The target is a short subunit dehydrogenase from Actinomycetes, and the sequence used here may be just one domain of it.

Its binding site combines a largely nonpolar helical face near the N-terminus, a short stretch of strand, and a later helix where nonpolar side chains lie between glutamates, with loops around the edges. The starting design is an 89-residue minibinder. All structures and changes in binding described here are computed, not measured.

Target sequence: MRAGGTRSLRLNRDAQVDLAKAMLPLTPSGGRIVFVTSHQAHFIHEKSDVPAGYAPIARSKRAGEDALRALMPEFRSRGVGFTVVSGDMIDGTIIVRLLERRDASSVASRRAAGPLPTVEDFAAAIVTAAESDDADGRTIYVGGSDYLTSSAVG

Starting binder sequence: MKKRDDVVPEEYKDYPLLLELVDAVRKFPNVRIHQAMAGEPGNPLLAISLEDLPDEVYEKVQKKVVEIFKEHKKNGLPLPKAFLLVRLN

The predicted pose of the binder on its target:
Amino acid sequence: MRAGGTRSLRLNRDAQVDLAKAMLPLTPSGGRIVFVTSHQAHFIHEKSDVPAGYAPIARSKRAGEDALRALMPEFRSRGVGFTVVSGDMIDGTIIVRLLERRDASSVASRRAAGPLPTVEDFAAAIVTAAESDDADGRTIYVGGSDYLTSSAVG
Amino acid sequence: MKKRDDVVPEEYKDYPLLLELVDAVRKFPNVRIHQAMAGEPGNPLLAISLEDLPDEVYEKVQKKVVEIFKEHKKNGLPLPKAFLLVRLN
């Protein structure tokens, strides 16, 4: 991993905070800021079944999620909601194809637990999150996360 | 060569802001738009999903999107309740 930790935090935390702050005055009251992440990043502190090469990236994306959640009072003062959408492995994506080559057992384990959500499933959940009046700060999960727990016992 | 028809479903072809965003985003190197869409009538939202996008290009795309939204606001044009730029990688 080439200098991934510091660069990843700049891109996955600081830039996302800057984007949210820039978009907030451009978001009408009643609107919503939606942060899209993966189960591997979202659950990084609760589960340890993340490939070692991806762990720094996952931690930096979770740091971004946490930093945005900390901005919720500012969002709320503008009448803007905040929602997280956390995705499973998404069938047909480049990242799943890469995982099949580099960590085939992880993907096979996940497929054994049930079908992977499609890109269409994921897009629909994101649209639903954006249109929802749900409780502020809610996380919406697309697909299961059980595949993340299998290595914690070993 | 812009192939909006490959990534913008037919029902969303009349949303000018979405088309402007797609056109601008497609100009970045190594950008592949998976899908672009707008919400239902009365519930305006715009979503663009991207795949195979390097981190540093994604940040530049985000800044361009913000620039376009600021220009629309400055010109008194309506903005959606939500905009989502989703990276699939």

Each mutant makes two swaps in the template, meaning the best binder so far, which is initially the starting design.

Modelling Met37Asn + Lys81Ala suggests poorer binding to the target. Met37, in the binder's first strand, rests against target Ala123, whereas the shorter, polar asparagine only grazes target Val127. Binder Lys81 lies in a loop against target Gly31, and its backbone hydrogen-bonds to that of target Arg32. Alanine keeps only faint contacts there. Either loss could explain the result, and neither swap is kept.

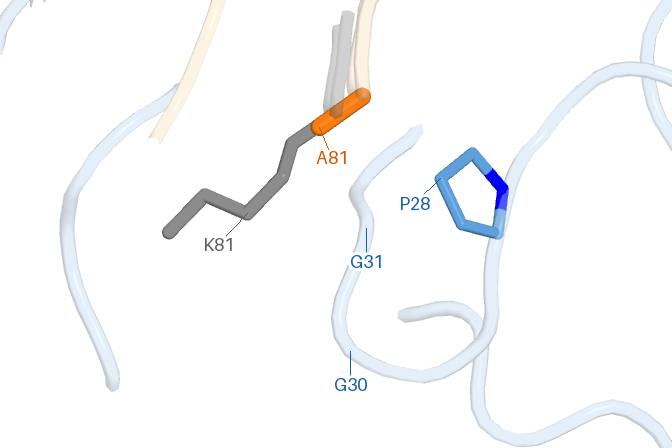
Lys81Ala near target Pro28, Gly30 and Gly31, with the old side chain in gray, the new one in orange and the target's residues in blue. Each close-up shows one of several predicted models, with close polar atoms joined by dashes; the text follows the consensus of the predictions, so the two can differ.

With His34Leu + Lys70Glu, the binder is expected to bind about as tightly as before. Leucine takes over the histidine's contact from the first strand to target Val119. In the binder's second helix, glutamate lies against target Leu26 as lysine did, which suggests that this contact uses the side chain's carbon stem more than its charge. The template stays as it is.

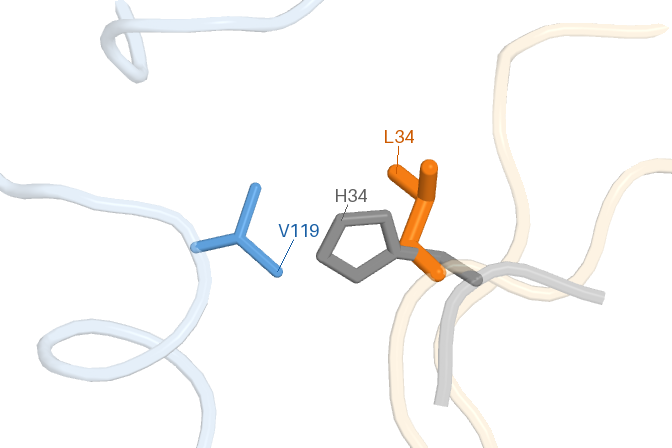
His34Leu beside target Val119.

The Val66Glu + Leu79Asn mutant, modelled with the target, appears to be a weaker binder. Val66, in the second helix, nestles against target Ala22 and Met23, while binder loop residue Leu79 meets target Leu26. Both replacements merely skim the surface. Polar groups probably gain too little on this greasy patch to repay the water they must shed, and the pair is dropped.

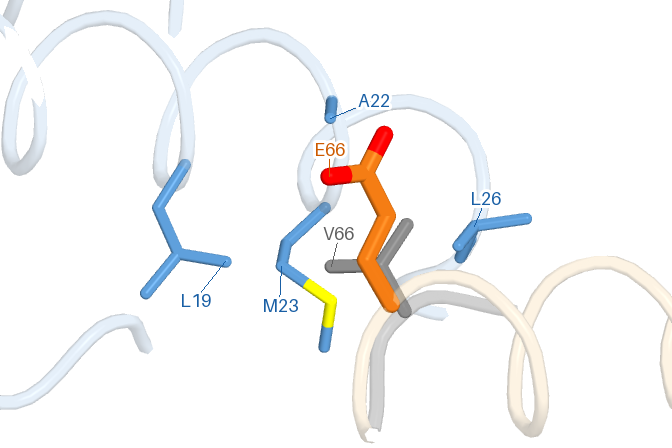
Val66Glu with target Leu19, Ala22, Met23 and Leu26.

For Asn43His + Pro80Lys, the predicted effect on binding is unfavorable. Both are loop swaps. Histidine keeps the contact with target Glu131 and adds a hydrogen bond to it, while lysine, like the proline before it, hardly reaches target Pro28. However, the binder shifts on the target, and its His34 and Gln62 lose their respective interactions with target Val119 and Gln16. A new hydrogen bond need not be a net gain, and the template stands.

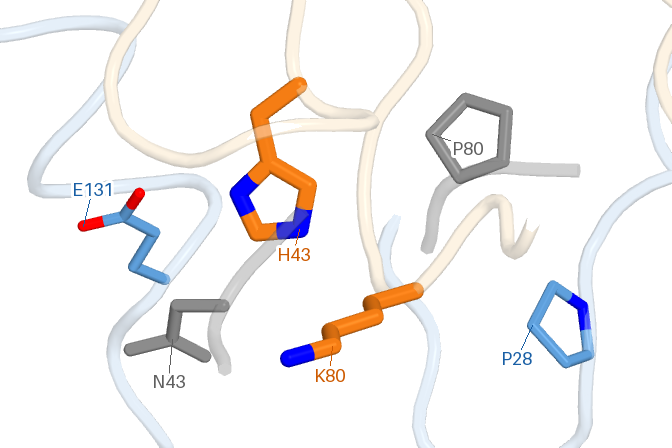
Pro80Lys and Asn43His with target Pro28 and Glu131.

The computed effect of Phe69Asn + Ala82Arg on affinity is detrimental. In the second helix, asparagine still meets target Met23 but offers much less nonpolar surface than the phenyl ring. In the third strand, Ala82 only brushes target Arg32 and Ala130, whereas arginine presses against both and hydrogen-bonds to the latter's backbone. It also brings two positive charges together. Repulsion, the missing ring or both may outweigh the added contacts, and neither swap survives.

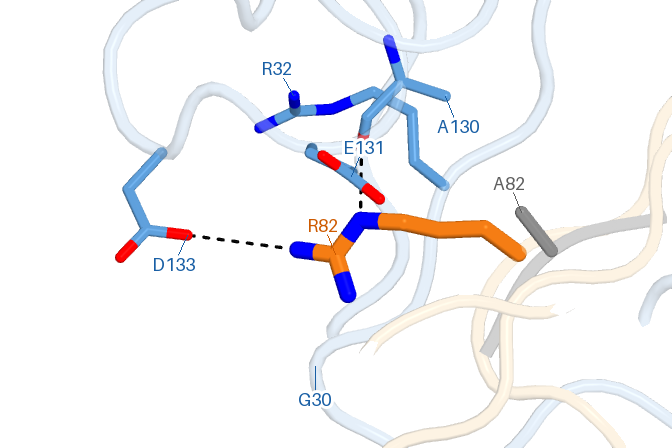
Ala82Arg among target Gly30, Arg32, Ala130, Glu131 and Asp133.

When Val66Pro + Phe69Val is applied, binding is predicted to weaken. The contacts do not explain this, since both positions keep their partners, with proline adding target Leu19 and valine adding target Leu26. Proline lacks the backbone NH that a helix uses for hydrogen bonding, so strain in the second helix is one possibility, and loss of the large ring is another. The template is unchanged.

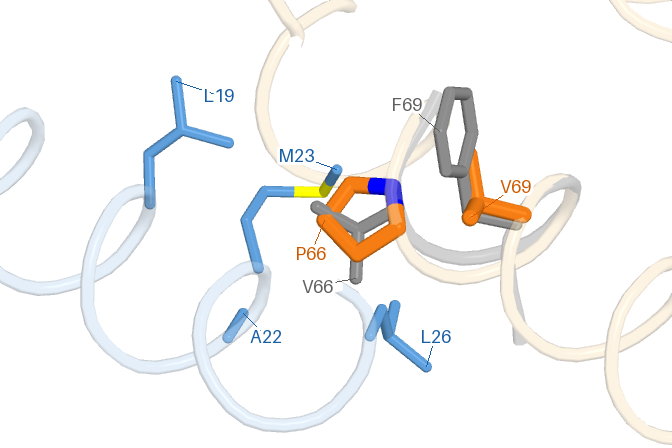
Val66Pro and Phe69Val with target Leu19, Ala22, Met23 and Leu26.

Modelling Glu56Gln + Val66Thr points to poorer binding. Binder loop residue Glu56 forms a salt bridge with target Arg7, but neutral glutamine finds no lasting partner. Threonine is shaped like valine with a hydroxyl in place of one methyl, yet it makes only glancing contact with target Ala22 and Met23. Even modest polarity may be unwelcome there, although the lost salt bridge could equally be responsible. Both swaps are discarded.

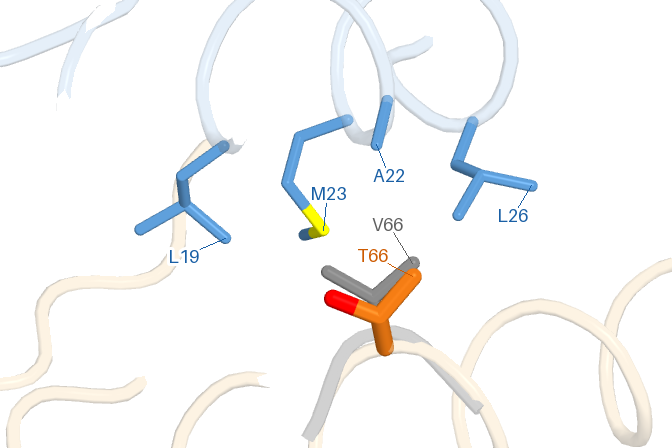
Val66Thr with target Leu19, Ala22, Met23 and Leu26.

With Glu56Trp + Lys81Val, the binder is expected to bind far less tightly. The swaps replace the salt-bridge partner of target Arg7 and the residue that pairs with the backbone of target Arg32. No reliable bound arrangement emerges, so the new contacts cannot be described, and the mutant is set aside.

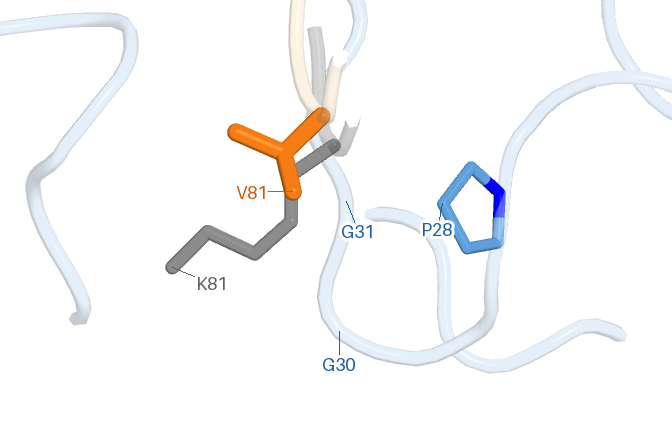
Lys81Val with target Pro28, Gly30 and Gly31.

The Glu56Trp + Lys81Tyr mutant is modelled as a weaker binder than the template. Tryptophan gives up the salt bridge to target Arg7 and gains no stable contact. Tyrosine keeps the backbone bond to target Arg32 and lies against target Pro28 and Gly31. The setback is smaller than in the previous mutant, which differs only at binder position 81, so tyrosine appears better tolerated than valine, perhaps because it can reach along the target's loop. Neither swap is adopted.

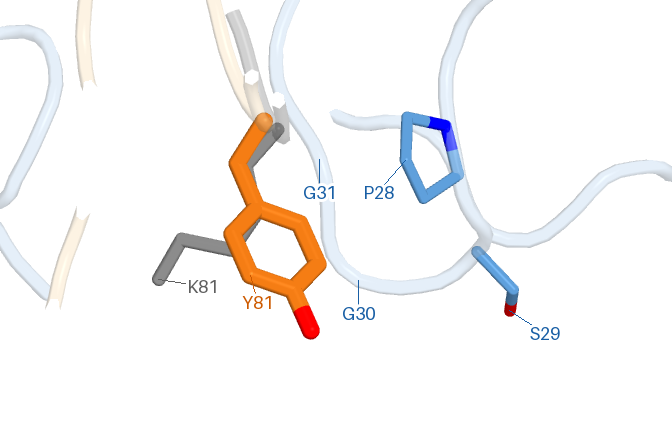
Lys81Tyr with target Pro28, Ser29, Gly30 and Gly31.

For Val66Lys + Lys81Ser, the predicted effect is strongly unfavorable, and the binder cannot be placed on the target with confidence. Judging from the old contacts alone, a long, charged lysine probably fits poorly against target Ala22 and Met23, while serine may be too short to cover target Gly31. The template stays.

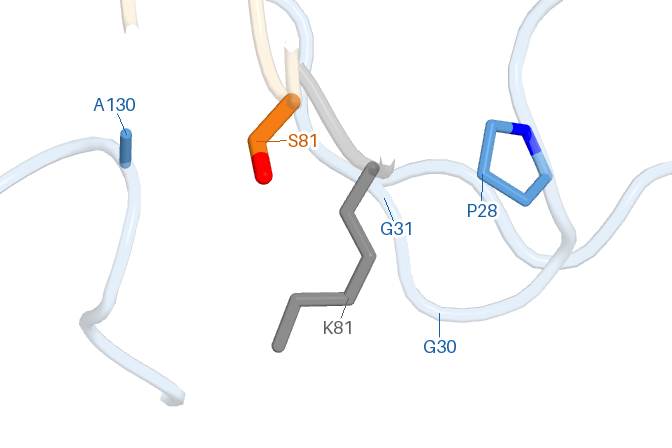
Lys81Ser with target Pro28, Gly30, Gly31 and Ala130.

The expected effect of Val7Ile + Leu45Pro on affinity is beneficial. Binder loop position 7 has no persistent target contact with either side chain. In another loop, Pro45 retains the leucine's contacts with target Ala130 and Glu131 but gives up target Val127. Nearby, binder Glu40 settles against target Glu131 with a backbone hydrogen bond, and binder Met37 reaches target Ala124. Proline may stiffen the loop in a shape that seats the first strand better, though a contribution from isoleucine cannot be excluded. Both swaps enter the template.

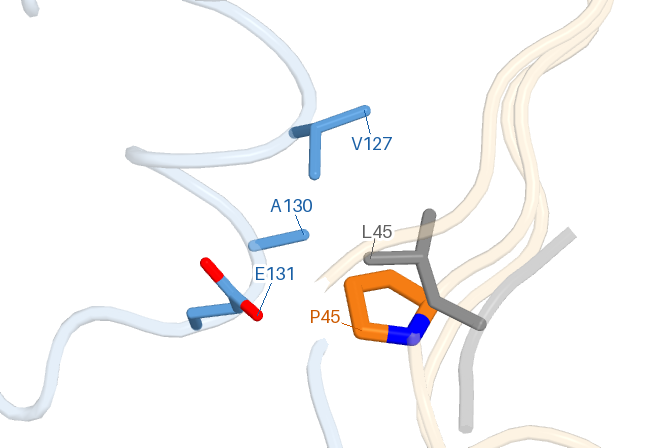
Leu45Pro with target Val127, Ala130 and Glu131.

When Lys73Asn + Lys81Thr is applied to this new template, binding is predicted to weaken sharply. Lys73, in the second helix, lies along target Leu26 and hydrogen-bonds to the backbone of target Pro25, while binder Lys81 pairs with the backbone of target Arg32. Asparagine may lack the necessary reach, and threonine may disturb the pairing, but there is no trustworthy complex in which to check. Both are rejected.

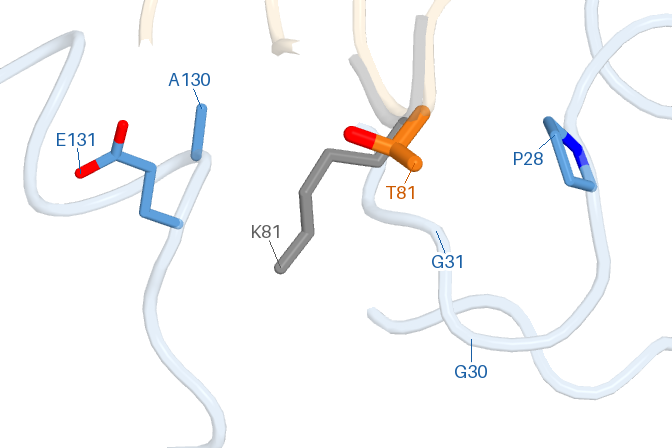
Lys81Thr with target Pro28, Gly30, Gly31, Ala130 and Glu131.

Modelling Gln62Leu + Lys81Ser suggests much poorer binding. In the second helix, leucine preserves the glutamine's contact with target Leu19 but cannot make its hydrogen bond to target Gln16. Serine retains the backbone bond to target Arg32. These modest changes do not readily explain so large a drop, and lysine may contribute something beyond its backbone. The template is retained.

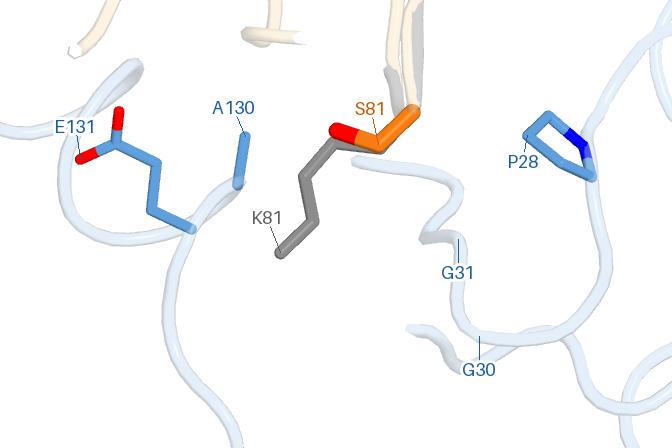
Lys81Ser with target Pro28, Gly30, Gly31, Ala130 and Glu131.

With Gly39His + Lys70Met, the binder is expected to bind less tightly. Gly39, in the first strand, scarcely meets target Val127 and Glu131, whereas histidine contacts both and hydrogen-bonds to the glutamate. Methionine keeps the lysine's contact with target Leu26. However, binder Met37 and Glu40 lose the contacts they recently gained, so the added bulk between them may displace the strand. Neither swap goes forward.

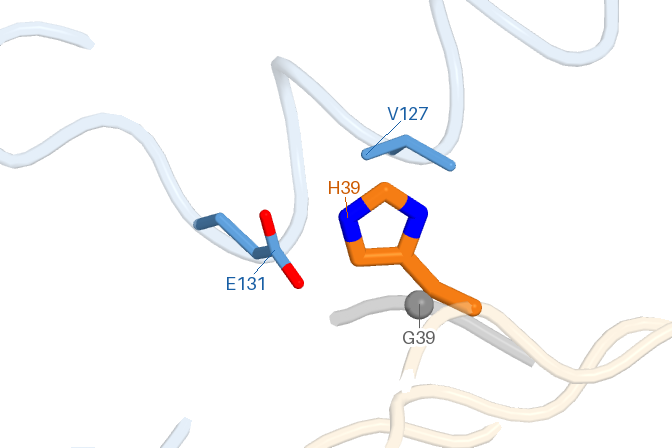
Gly39His with target Val127 and Glu131.

The Gln62Ala + Leu88Ile mutant looks like a weaker binder in the modelled complex. Alanine still touches target Leu19 but loses the hydrogen bond to target Gln16. Leu88, near the binder's C-terminus, spans target Thr93, Val119 and Phe122, while isoleucine holds only the threonine. As the two side chains are the same size, the position of the branch probably accounts for this lost reach. The pair is dropped.

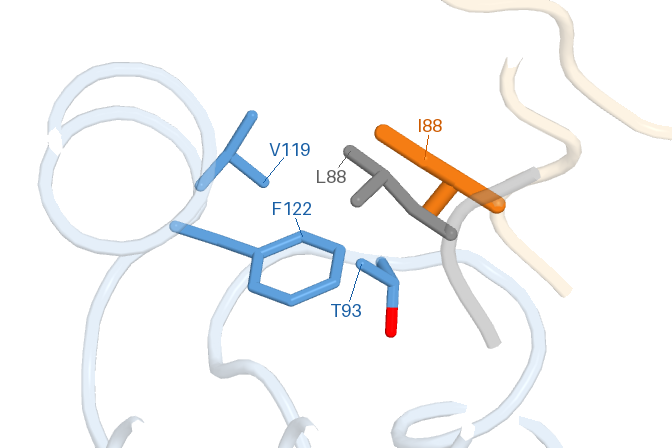
Leu88Ile with target Thr93, Val119 and Phe122.

For Glu59Asp + Lys73Arg, the predicted effect is roughly neutral. Both swaps preserve charge in the second helix. The shorter aspartate trades a contact with target Ala15 for one with target Leu11. Arginine, long and able to donate hydrogen bonds like lysine, keeps both the bond to the backbone of target Pro25 and the contact with target Leu26. The template remains as it is.

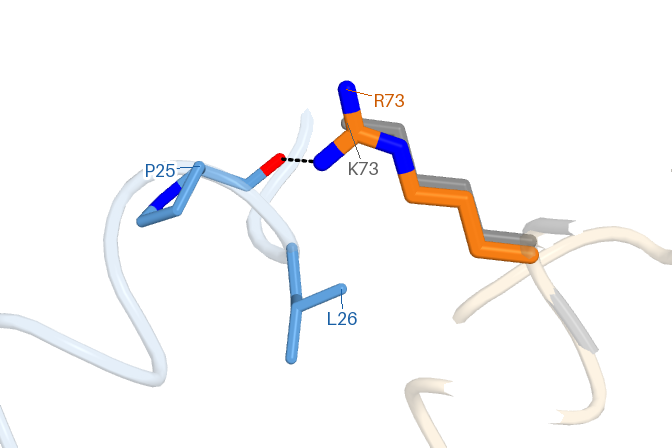
Lys73Arg with target Pro25 and Leu26.

The computed effect of Glu40Pro + His72Arg on affinity is beneficial. Glu40, in the first strand, makes a backbone hydrogen bond with target Glu131 but also places a negative charge next to it. Proline keeps the contact while losing both the bond and the charge. Position 72, in the second helix, has no lasting target contact before or after. Elsewhere, binder His34 gains a hydrogen bond to target Glu120, and binder Lys81 gains one to the backbone of target Glu131. Relief of repulsion is a plausible cause, although the arginine's share is unknown. Both swaps are kept.

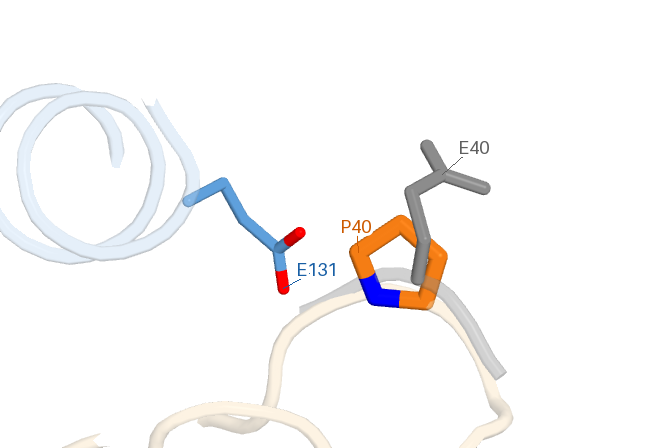
Glu40Pro beside target Glu131.

The best design overall therefore carries Val7Ile + Glu40Pro + Leu45Pro + His72Arg. It is predicted to bind far better than the starting design, and its interface is modelled with confidence.

Final binder sequence: MKKRDDIVPEEYKDYPLLLELVDAVRKFPNVRIHQAMAGPPGNPPLAISLEDLPDEVYEKVQKKVVEIFKERKKNGLPLPKAFLLVRLN

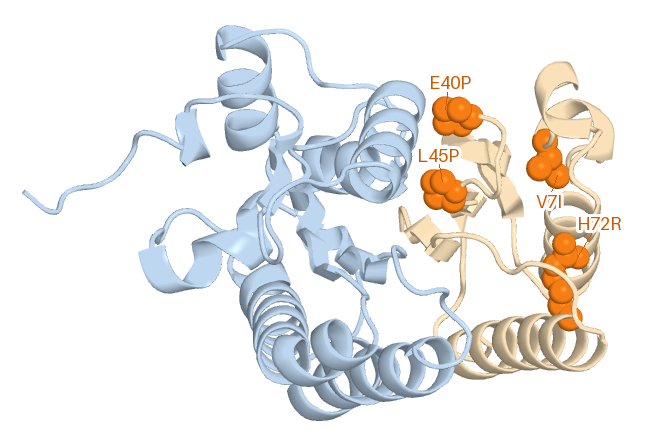
The whole final complex, with the target in pale blue, the binder in pale orange and the side chains that differ from the start as orange spheres.

Against this target, the predictions favor a binder helix that covers the nonpolar face formed by target Leu19, Ala22, Met23 and Leu26. On the binder, that means a compact hydrophobic Val66, an aromatic Phe69 and the neighboring loop's Leu79, flanked by Gln62 and a long hydrogen-bond donor, lysine or arginine, at position 73. Position 70 appears to accept either charge. Binder Met37, Leu84, Val86 and Leu88 supply further nonpolar contact around target Val34, Phe122, Ala123 and Ile126, although positions 84 and 86 are untested. Binder Lys81 pairs with the backbone of target Arg32, and every mutant that replaces it fares worse, always with another swap alongside.

Near target Glu131, the predictions favor compact, uncharged binder residues, with glycine at 39 and prolines at 40 and 45, though each proline arrives with a partner swap. They argue against polar residues or proline at binder position 66, against losing the glutamate at 56 or the leucine's reach at 88, and against placing like charges beside target Arg32 or Glu131. They also give no reward for an extra hydrogen bond that comes at the expense of the surrounding fit.